Designing a nanobody against ribosomal protein bL21

The target is bL21, a protein of the large subunit of the bacterial ribosome.

Target sequence: MYAILNIGGKSYKISKDSEILVDLREAKEGEKLSFNTVTLFRDEKEIIVGTPYVDKIKVDAKVVDPLVKGEKQTVFKYKSKTNYRVKTGHRQKFTLIKITDIKAAKATAAAE

The binder, a nanobody, starts from this sequence: QVQLQESGGGLVQPGGSLRLSCSASGSDFSIYSMGWYRQALGKQRELVANIFSDGETAYIDSVKGRFTISRDNAKNMVYLQMNSLKPEDTAVYFCNAIDESYDYLGPDDFYWGQGTQVTVSS

Structure prediction before any mutation:
């Protein structure tokens, strides 16, 4: 299962528990974020294409590190189950977030 | 390093057909998800059709029954057959590739071609 998420005009291939660097944003460690900008969703049972967004899918995340200094966001993974690596190459400021859930937006609001 | 090159765009009358091609090089193409996106003037880029590494396909509703995505892994080619073209299909069409073997990818690992213009007008 994975989704394609658009944040700040940039696309990311994500799964639950992905850690990604996004452009610096005002946030504090542990802050919860929510995105509804999923353009493609696929799991074992269904494939959903957004026009431009898949309205029924919501992505929850939390801020892991609000400021990662001197590094351009490049998410780099090896062909292993959970291997994650932040690639360094530029002097930019980022916010590190962790994808905590990818789920139906209506169910999320109603269920809790 | 994956490199993508589109071809087959052009000017066509409403109801006409075009076939877009995308040549891929630089990697084992068989493990990639390949897609066609389009961007009309002043609009956000949108996914039109996708073909996954396992051969499954997905389309936006407005092109279902008119567009067909296919791939030939032996030739490293992806095609978009576009039939019954309408003026609203006018856009620059981009080939896209992402490596499905990674659990997650950032923007620098989304590969794009240069785009090919499709214009549908009377």
């Amino acid at each position: 299962m994975y989704a394609i998420l658009n944040i700040g005009g940039k696309s990311y291939k994500i799964s639950k528990d992905s850690e990604i660097l996004v452009d610096l944003r005002e946030a504090k460690e542990g802050e919860k974020l929510s995105f509804n900008t999923v353009t493609l969703f696929r799991d074992e049972k269904e494939i959903i294409v957004g026009t431009p967004y898949v309205d029924k899918i919501k992505v929850d995340a939390k801020v892991v590190d609000p400021l990662v200094k001197g590094e351009k966001q490049t998410v780099f993974k090896y062909k292993s189950k959970t291997n994650y690596r932040v690639k360094t190459g530029h002097r930019q400021k980022f916010t590190l977030i962790k994808i905590t859930d990818i789920k139906a937006a209506k169910a999320t609001a109603a269920a809790e | 390093q994956v490199q993508l090159q589109e071809s087959g765009g052009g000017l066509v009358q409403p109801g006409g057909s075009l076939r877009l091609s995308c040549s891929a090089s630089g990697s084992d193409f068989s493990i990639y998800s390949m897609g066609w996106y389009r961007q009309a003037l002043g609009k956000q880029r949108e996914l039109v059709a996708n073909i996954f590494s396992d051969g499954e396909t997905a389309y936006i509703d407005s092109v279902k029954g008119r567009f067909t995505i296919s791939r030939d892994n032996a030739k490293n080619m992806v095609y978009l057959q576009m039939n019954s073209l309408k003026p609203e299909d006018t856009a620059v069409y981009f080939c896209n590739a992402i490596d499905e073997s990674y659990d997650y990818l950032g923007p620098d690992d989304f590969y794009w071609g240069q785009g090919t213009q499709v214009t549908v007008s009377s």

The site is made mostly of β-strands. It includes target residues K10 to L21, the nearby Y2 and I4, and a stretch from T39 to Y53, mixing hydrophobic and charged side chains. Numbering runs sequentially along each chain, with no antibody scheme applied.

All structures and outcomes here are inferred from computer predictions, and none is measured. Each candidate carries one or more swaps in the binder and is compared with the incumbent, the leading design at that point.

1. What does L105→S do in CDR3? Result: predicted binding is essentially unchanged. Serine keeps both the backbone-to-backbone hydrogen bond and the packing that leucine has with target K13, and binder I98 now meets K13 too. The position seems to rely more on its main chain than on a hydrophobic side chain. The starting design remains the incumbent.

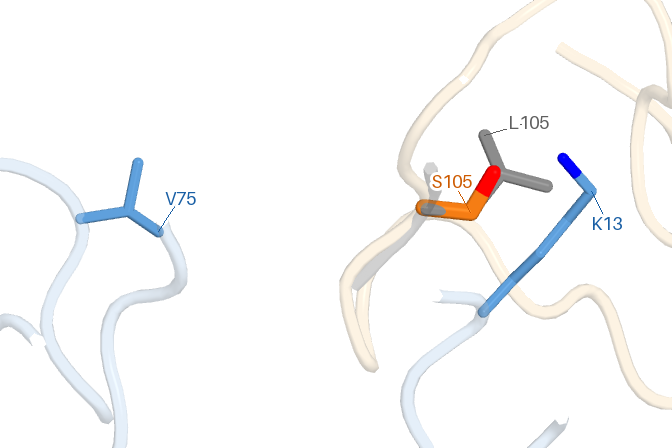
L105→S beside target K13 and V75, with the old side chain gray, the new one orange and target residues blue. Dashes in these pictures mark polar contacts in a single prediction; the text follows the consensus of the predictions, so the two can differ.

2. How does Y59→D in CDR2 fare? Result: the swap is predicted to be tolerated, with no gain. Either residue only grazes target V49, so the position probably contributes little, although binder I60 loses its contact with V49. The incumbent stands.

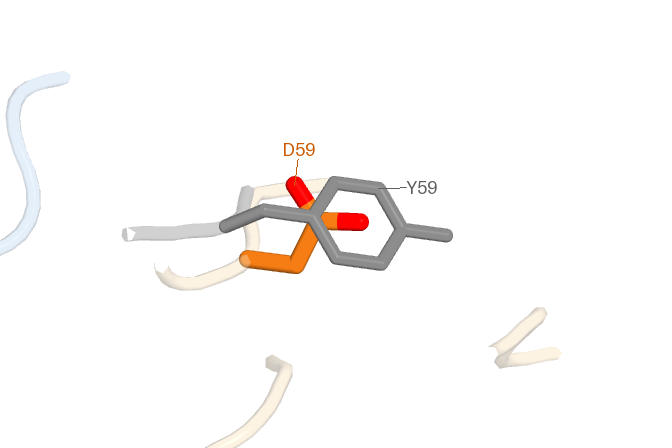
Y59→D, with no target residue near enough to draw.

3. What happens with L105→Y? Result: the candidate is a far poorer predicted binder and is dropped. Leucine lies against target K13, hydrogen-bonded through the backbone, whereas the tyrosine variant cannot be placed reliably. Since serine is accepted, the large ring may be too bulky here.

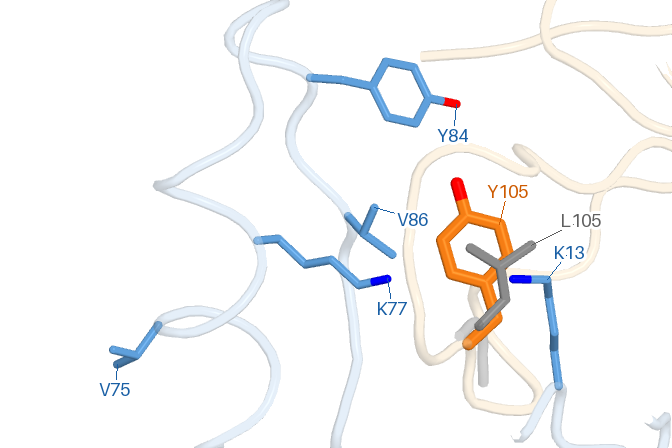
L105→Y among target K13, V75, K77, Y84 and V86.

4. What follows from pairing D103→Y with F110→N in CDR3? Result: the pair is predicted to be very damaging and is discarded. In the incumbent, D103 only brushes target K13, I14 and S15, while F110 rests on target I4, S11, Y12 and K13. No trustworthy complex emerges for the candidate. Replacing that ring with a small polar amide is the likelier cause, but the swaps are not separated.

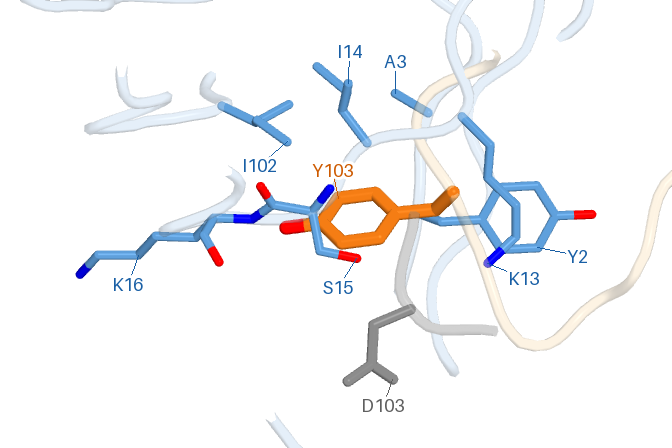
D103→Y, laid onto the earlier pose, near target Y2, K13, I14 and S15.

5. What about F110→V alone? Result: the swap is predicted to weaken binding greatly and is not kept. Valine reaches only target S11, giving up I4, Y12 and K13, and the binder settles in a different position. Hydrophobicity alone seems insufficient without the reach and flat face of phenylalanine.

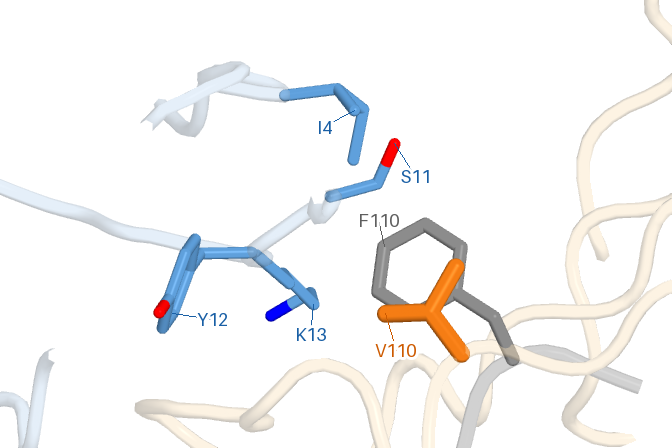
F110→V with target I4, S11, Y12 and K13.

6. How does CDR2 respond to F52→L? Result: this candidate is expected to be a much weaker binder, so F52 stays. Its ring sits among target Y2, L40, R42 and I47, and with leucine the binding arrangement becomes uncertain. A smaller, branched side chain probably fills this largely hydrophobic patch less well.

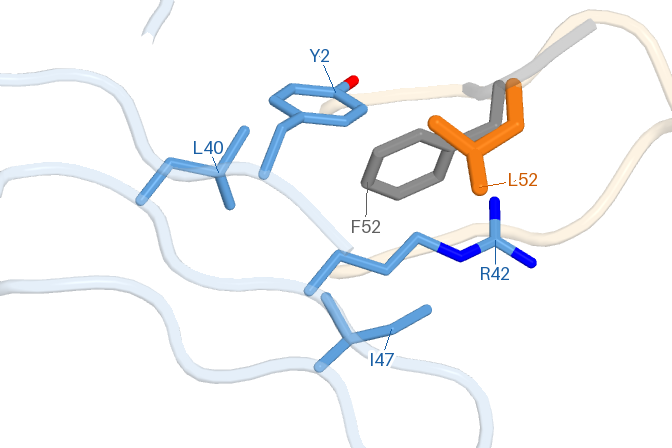
F52→L, laid onto the earlier pose, with target Y2, L40, R42 and I47.

7. What is the effect of P107→S in CDR3? Result: the candidate performs about as well as the incumbent in silico. Proline leans on target K10 and Y12. Serine keeps K10, loses Y12 and forms a backbone hydrogen bond with target S11, while binder I98 picks up K13. The gains and the loss may offset each other, and proline is retained.

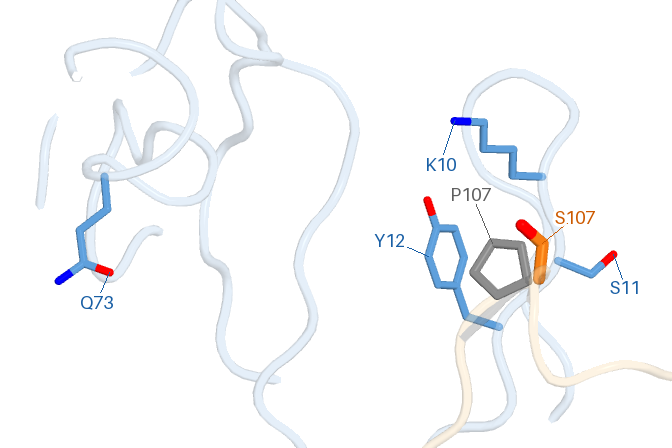
P107→S near target K10, S11, Y12 and Q73.

8. Where does F110→Y lead? Result: the candidate underperforms severely in silico and is set aside. Tyrosine adds only a hydroxyl to the ring that covers target I4, S11, Y12 and K13, yet no dependable complex is found. Taken with the valine variant, this suggests a close fit that suits neither a shorter side chain nor a longer, polar one.

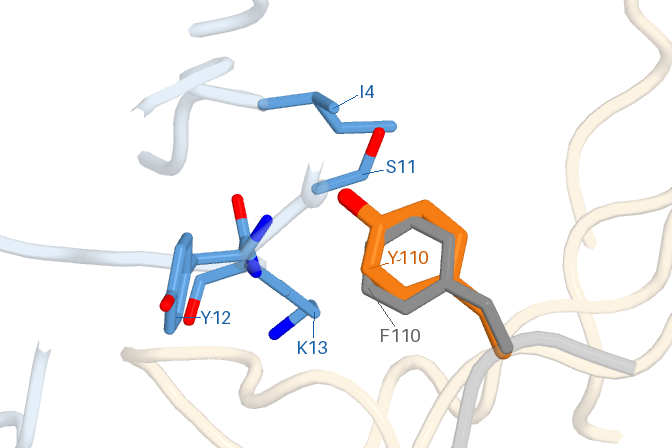
F110→Y, laid onto the earlier pose, with target I4, S11, Y12 and K13.

9. How does G106→V in CDR3 compare? Result: it is predicted to be highly damaging, and the incumbent holds. Glycine lightly touches target S11 and Y12, while the valine variant has no well-defined placement. Valine branches right next to the backbone, which might crowd or strain the loop, though the contacts do not establish this.

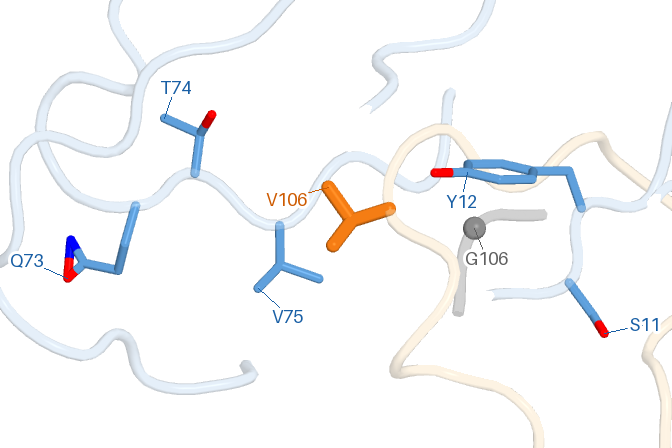
G106→V near target S11, Y12, Q73, T74 and V75.

10. What do F52→Y and D54→Y do together? Result: the candidate is a much poorer predicted binder and is rejected. The swaps put a hydroxyl on the ring facing target Y2, L40, R42 and I47, and remove the charge behind D54's salt bridge to R42. The complex cannot be modelled with confidence, and either swap could be responsible.

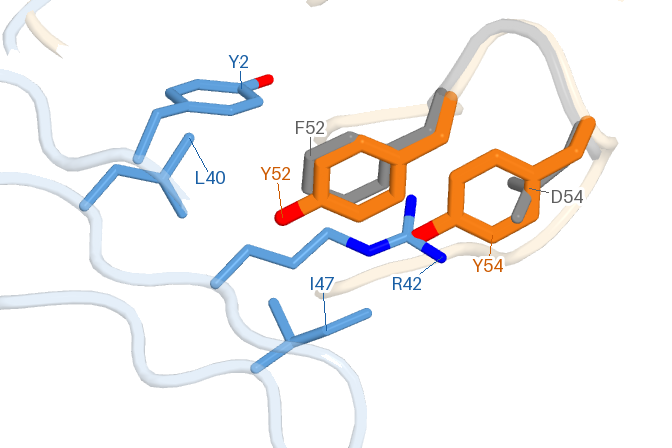
F52→Y and D54→Y, laid onto the earlier pose, with target Y2, L40, R42 and I47.

11. What comes of T57→Y in CDR2 with D103→P in CDR3? Result: the pair is predicted to strengthen binding, and both swaps enter the new incumbent. Position 57 skims target I47 before and after. Position 103 stays in light contact with target K13, I14 and S15, adding S18. Such small changes do not explain the gain. Proline may stiffen the loop, but neither swap can be credited alone.

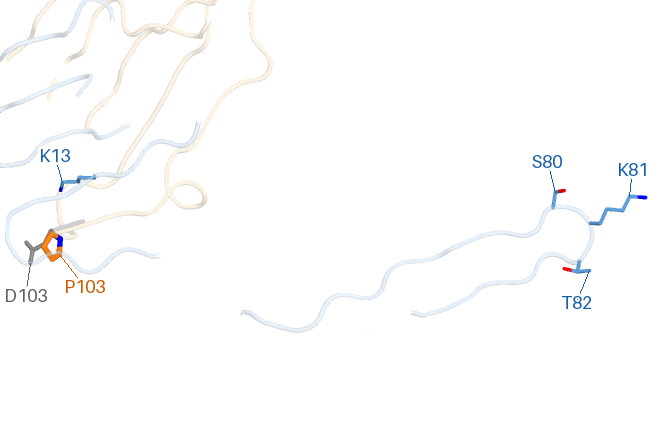
D103→P with target K13, S80, K81 and T82.

12. How does Y104→E in CDR3 perform? Result: the candidate is a better predicted binder and becomes the incumbent. Tyrosine simply rests against target S18, whereas glutamate keeps that contact and adds a hydrogen bond. A carboxylate is a good partner for serine, which plausibly accounts for the improvement.

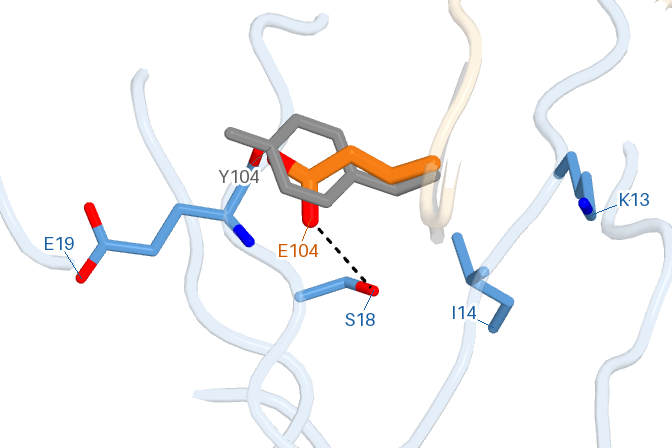
Y104→E near target K13, I14, S18 and E19.

13. What does L105→P bring? Result: predicted binding weakens sharply, so leucine stays. Leucine and serine both make a backbone hydrogen bond with target K13, but the proline variant yields no credible complex. Proline lacks an amide hydrogen and restricts the main chain, either of which could disrupt that pairing.

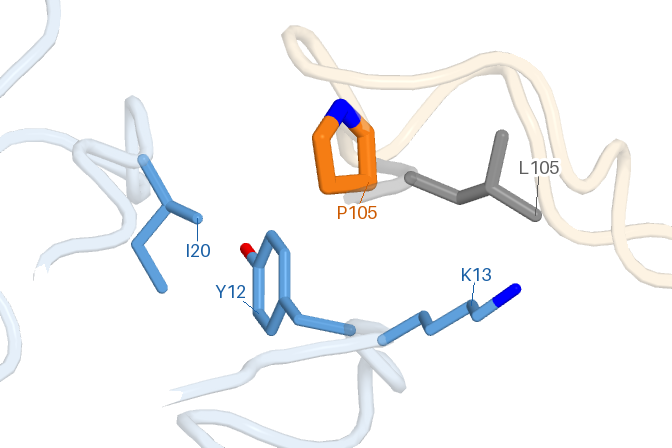
L105→P beside target Y12, K13 and I20.

14. How does D54→V turn out? Result: the candidate is expected to be a weaker binder and is not adopted. The salt bridge to target R42 gives way to a glancing contact, and binder F52 loses target Y2. Binder E56 trades its packing against R42 for a salt bridge and a contact with I47, and binder E100 also pairs with R42. These new charge pairs apparently do not make up for the aspartate.

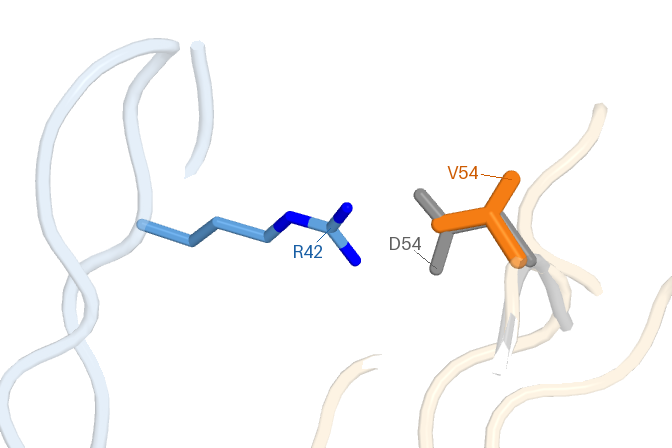
D54→V beside target R42.

15. What happens with G106→H? Result: the swap is predicted to be advantageous and joins the incumbent. Where glycine only brushes target S11 and Y12, histidine nestles against Y12, I20 and L21 and hydrogen-bonds to the L21 backbone. Its ring offers both a packing surface and polar nitrogens. Unlike valine, it is unbranched beside the main chain, which may let it fit, although valine was tried in an earlier design.

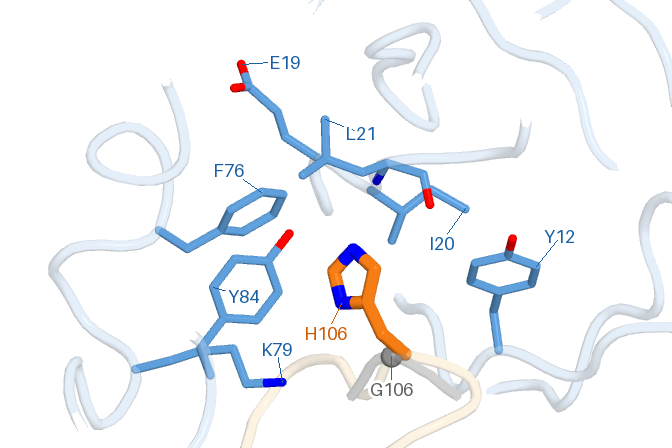
G106→H, with the old binder laid onto the new pose, near target Y12, E19, I20 and L21.

16. What does F52→Y do by itself? Result: it is predicted to be severely damaging and is dropped. The phenylalanine contacts with target Y2, L40, R42 and I47 give way to an unreliable model, this time with D54 intact. Since leucine also fares badly, the patch appears to favor a ring without a polar tip.

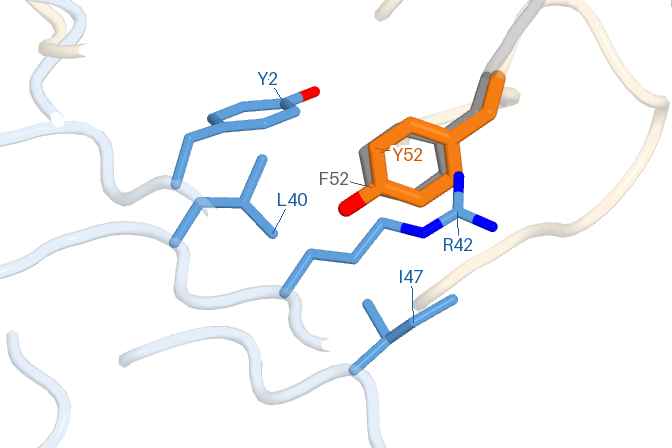
F52→Y, laid onto the earlier pose, with target Y2, L40, R42 and I47.

17. How do D109→Y and Y111→F in CDR3 fare? Result: the candidate falls far below the incumbent in silico and is discarded. Neither original residue has a consistent target contact, and afterwards only Y109 grazes target Y78. However, binder E100 loses the hydrogen bonds it makes in the incumbent to target Y2 and K13, and H106 loses target Y12. One or both swaps may disturb the loop's shape.

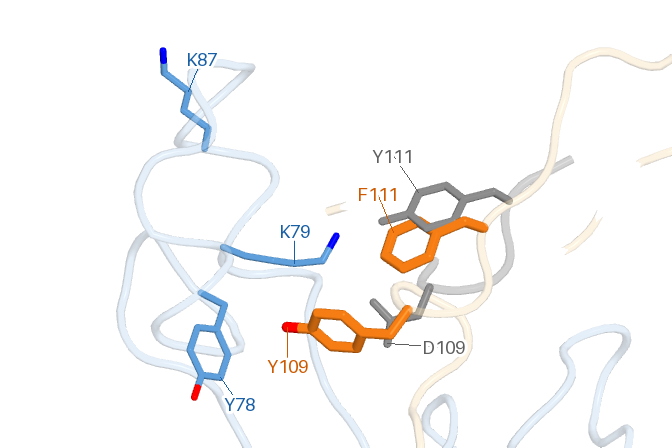
D109→Y and Y111→F with target Y78, K79 and K87.

18. What about H106→F together with P107→Y? Result: the pair is predicted to weaken binding substantially and is not carried forward. F106 still meets target Y12, I20 and L21 but cannot hydrogen-bond to the L21 backbone. Y107 keeps target K10 and Y12 and adds a backbone bond with S11. The lost histidine bond or the added bulk may be to blame, and this candidate cannot distinguish them.

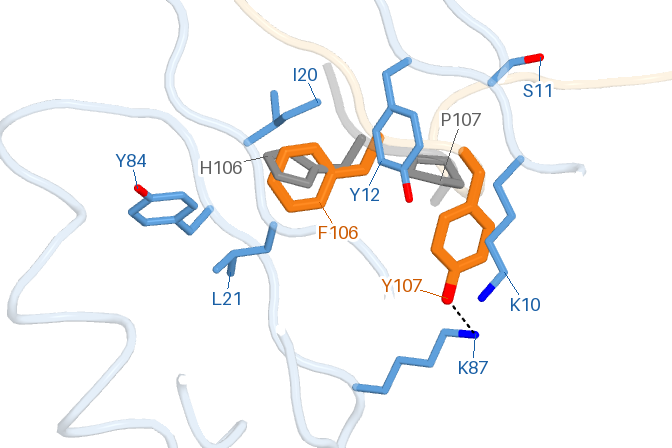
H106→F and P107→Y with target K10, S11, Y12, I20 and L21.

19. What is the effect of Y59→L? Result: the swap is predicted to be neutral, leaving the incumbent in place. Leucine, like tyrosine and aspartate, only skims target V49. Binder N50 gains a contact with target L40, while binder Q44 and E100 lose hydrogen bonds to target Y53 and Y2, respectively, with little net effect.

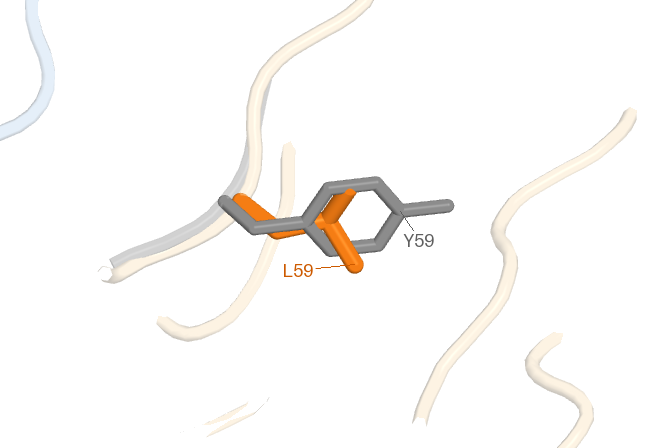
Y59→L, with no target residue close enough to show.

The best design overall is candidate 15, which carries T57→Y, D103→P, Y104→E and G106→H. It is a far better predicted binder than the starting design, and its interface is modelled with confidence.

Final sequence: QVQLQESGGGLVQPGGSLRLSCSASGSDFSIYSMGWYRQALGKQRELVANIFSDGEYAYIDSVKGRFTISRDNAKNMVYLQMNSLKPEDTAVYFCNAIDESYPELHPDDFYWGQGTQVTVSS

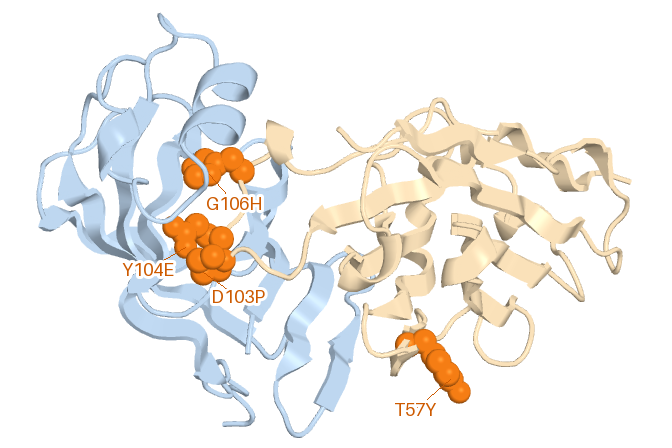
The whole final complex, with the target pale blue, the binder pale orange and side chains that differ from the start as orange spheres.

For this target, the predictions favor phenylalanine at two binder positions: F52 against target Y2, L40, R42 and I47, and F110 against target I4, S11, Y12 and K13. They also favor an acid at binder position 54 to pair with target R42. In CDR3, they prefer leucine or serine at 105, preserving the backbone bond to target K13, glutamate at 104 beside target S18 and I20, and histidine at 106 for packing and a hydrogen bond to the target's L21 backbone. Y57 and P103 are favored as a pair. Binder framework residues L47 and I60 add hydrophobic contact around target V49, though neither is varied.

Binder position 59 looks permissive, and 107 accepts serine. The predictions argue against smaller side chains or tyrosine at 52 and 110, tyrosine or proline at 105, and valine at 54 or 106. They also disfavor H106→F with P107→Y, and D109→Y with Y111→F, the latter a warning that residues with no steady target contact can still matter.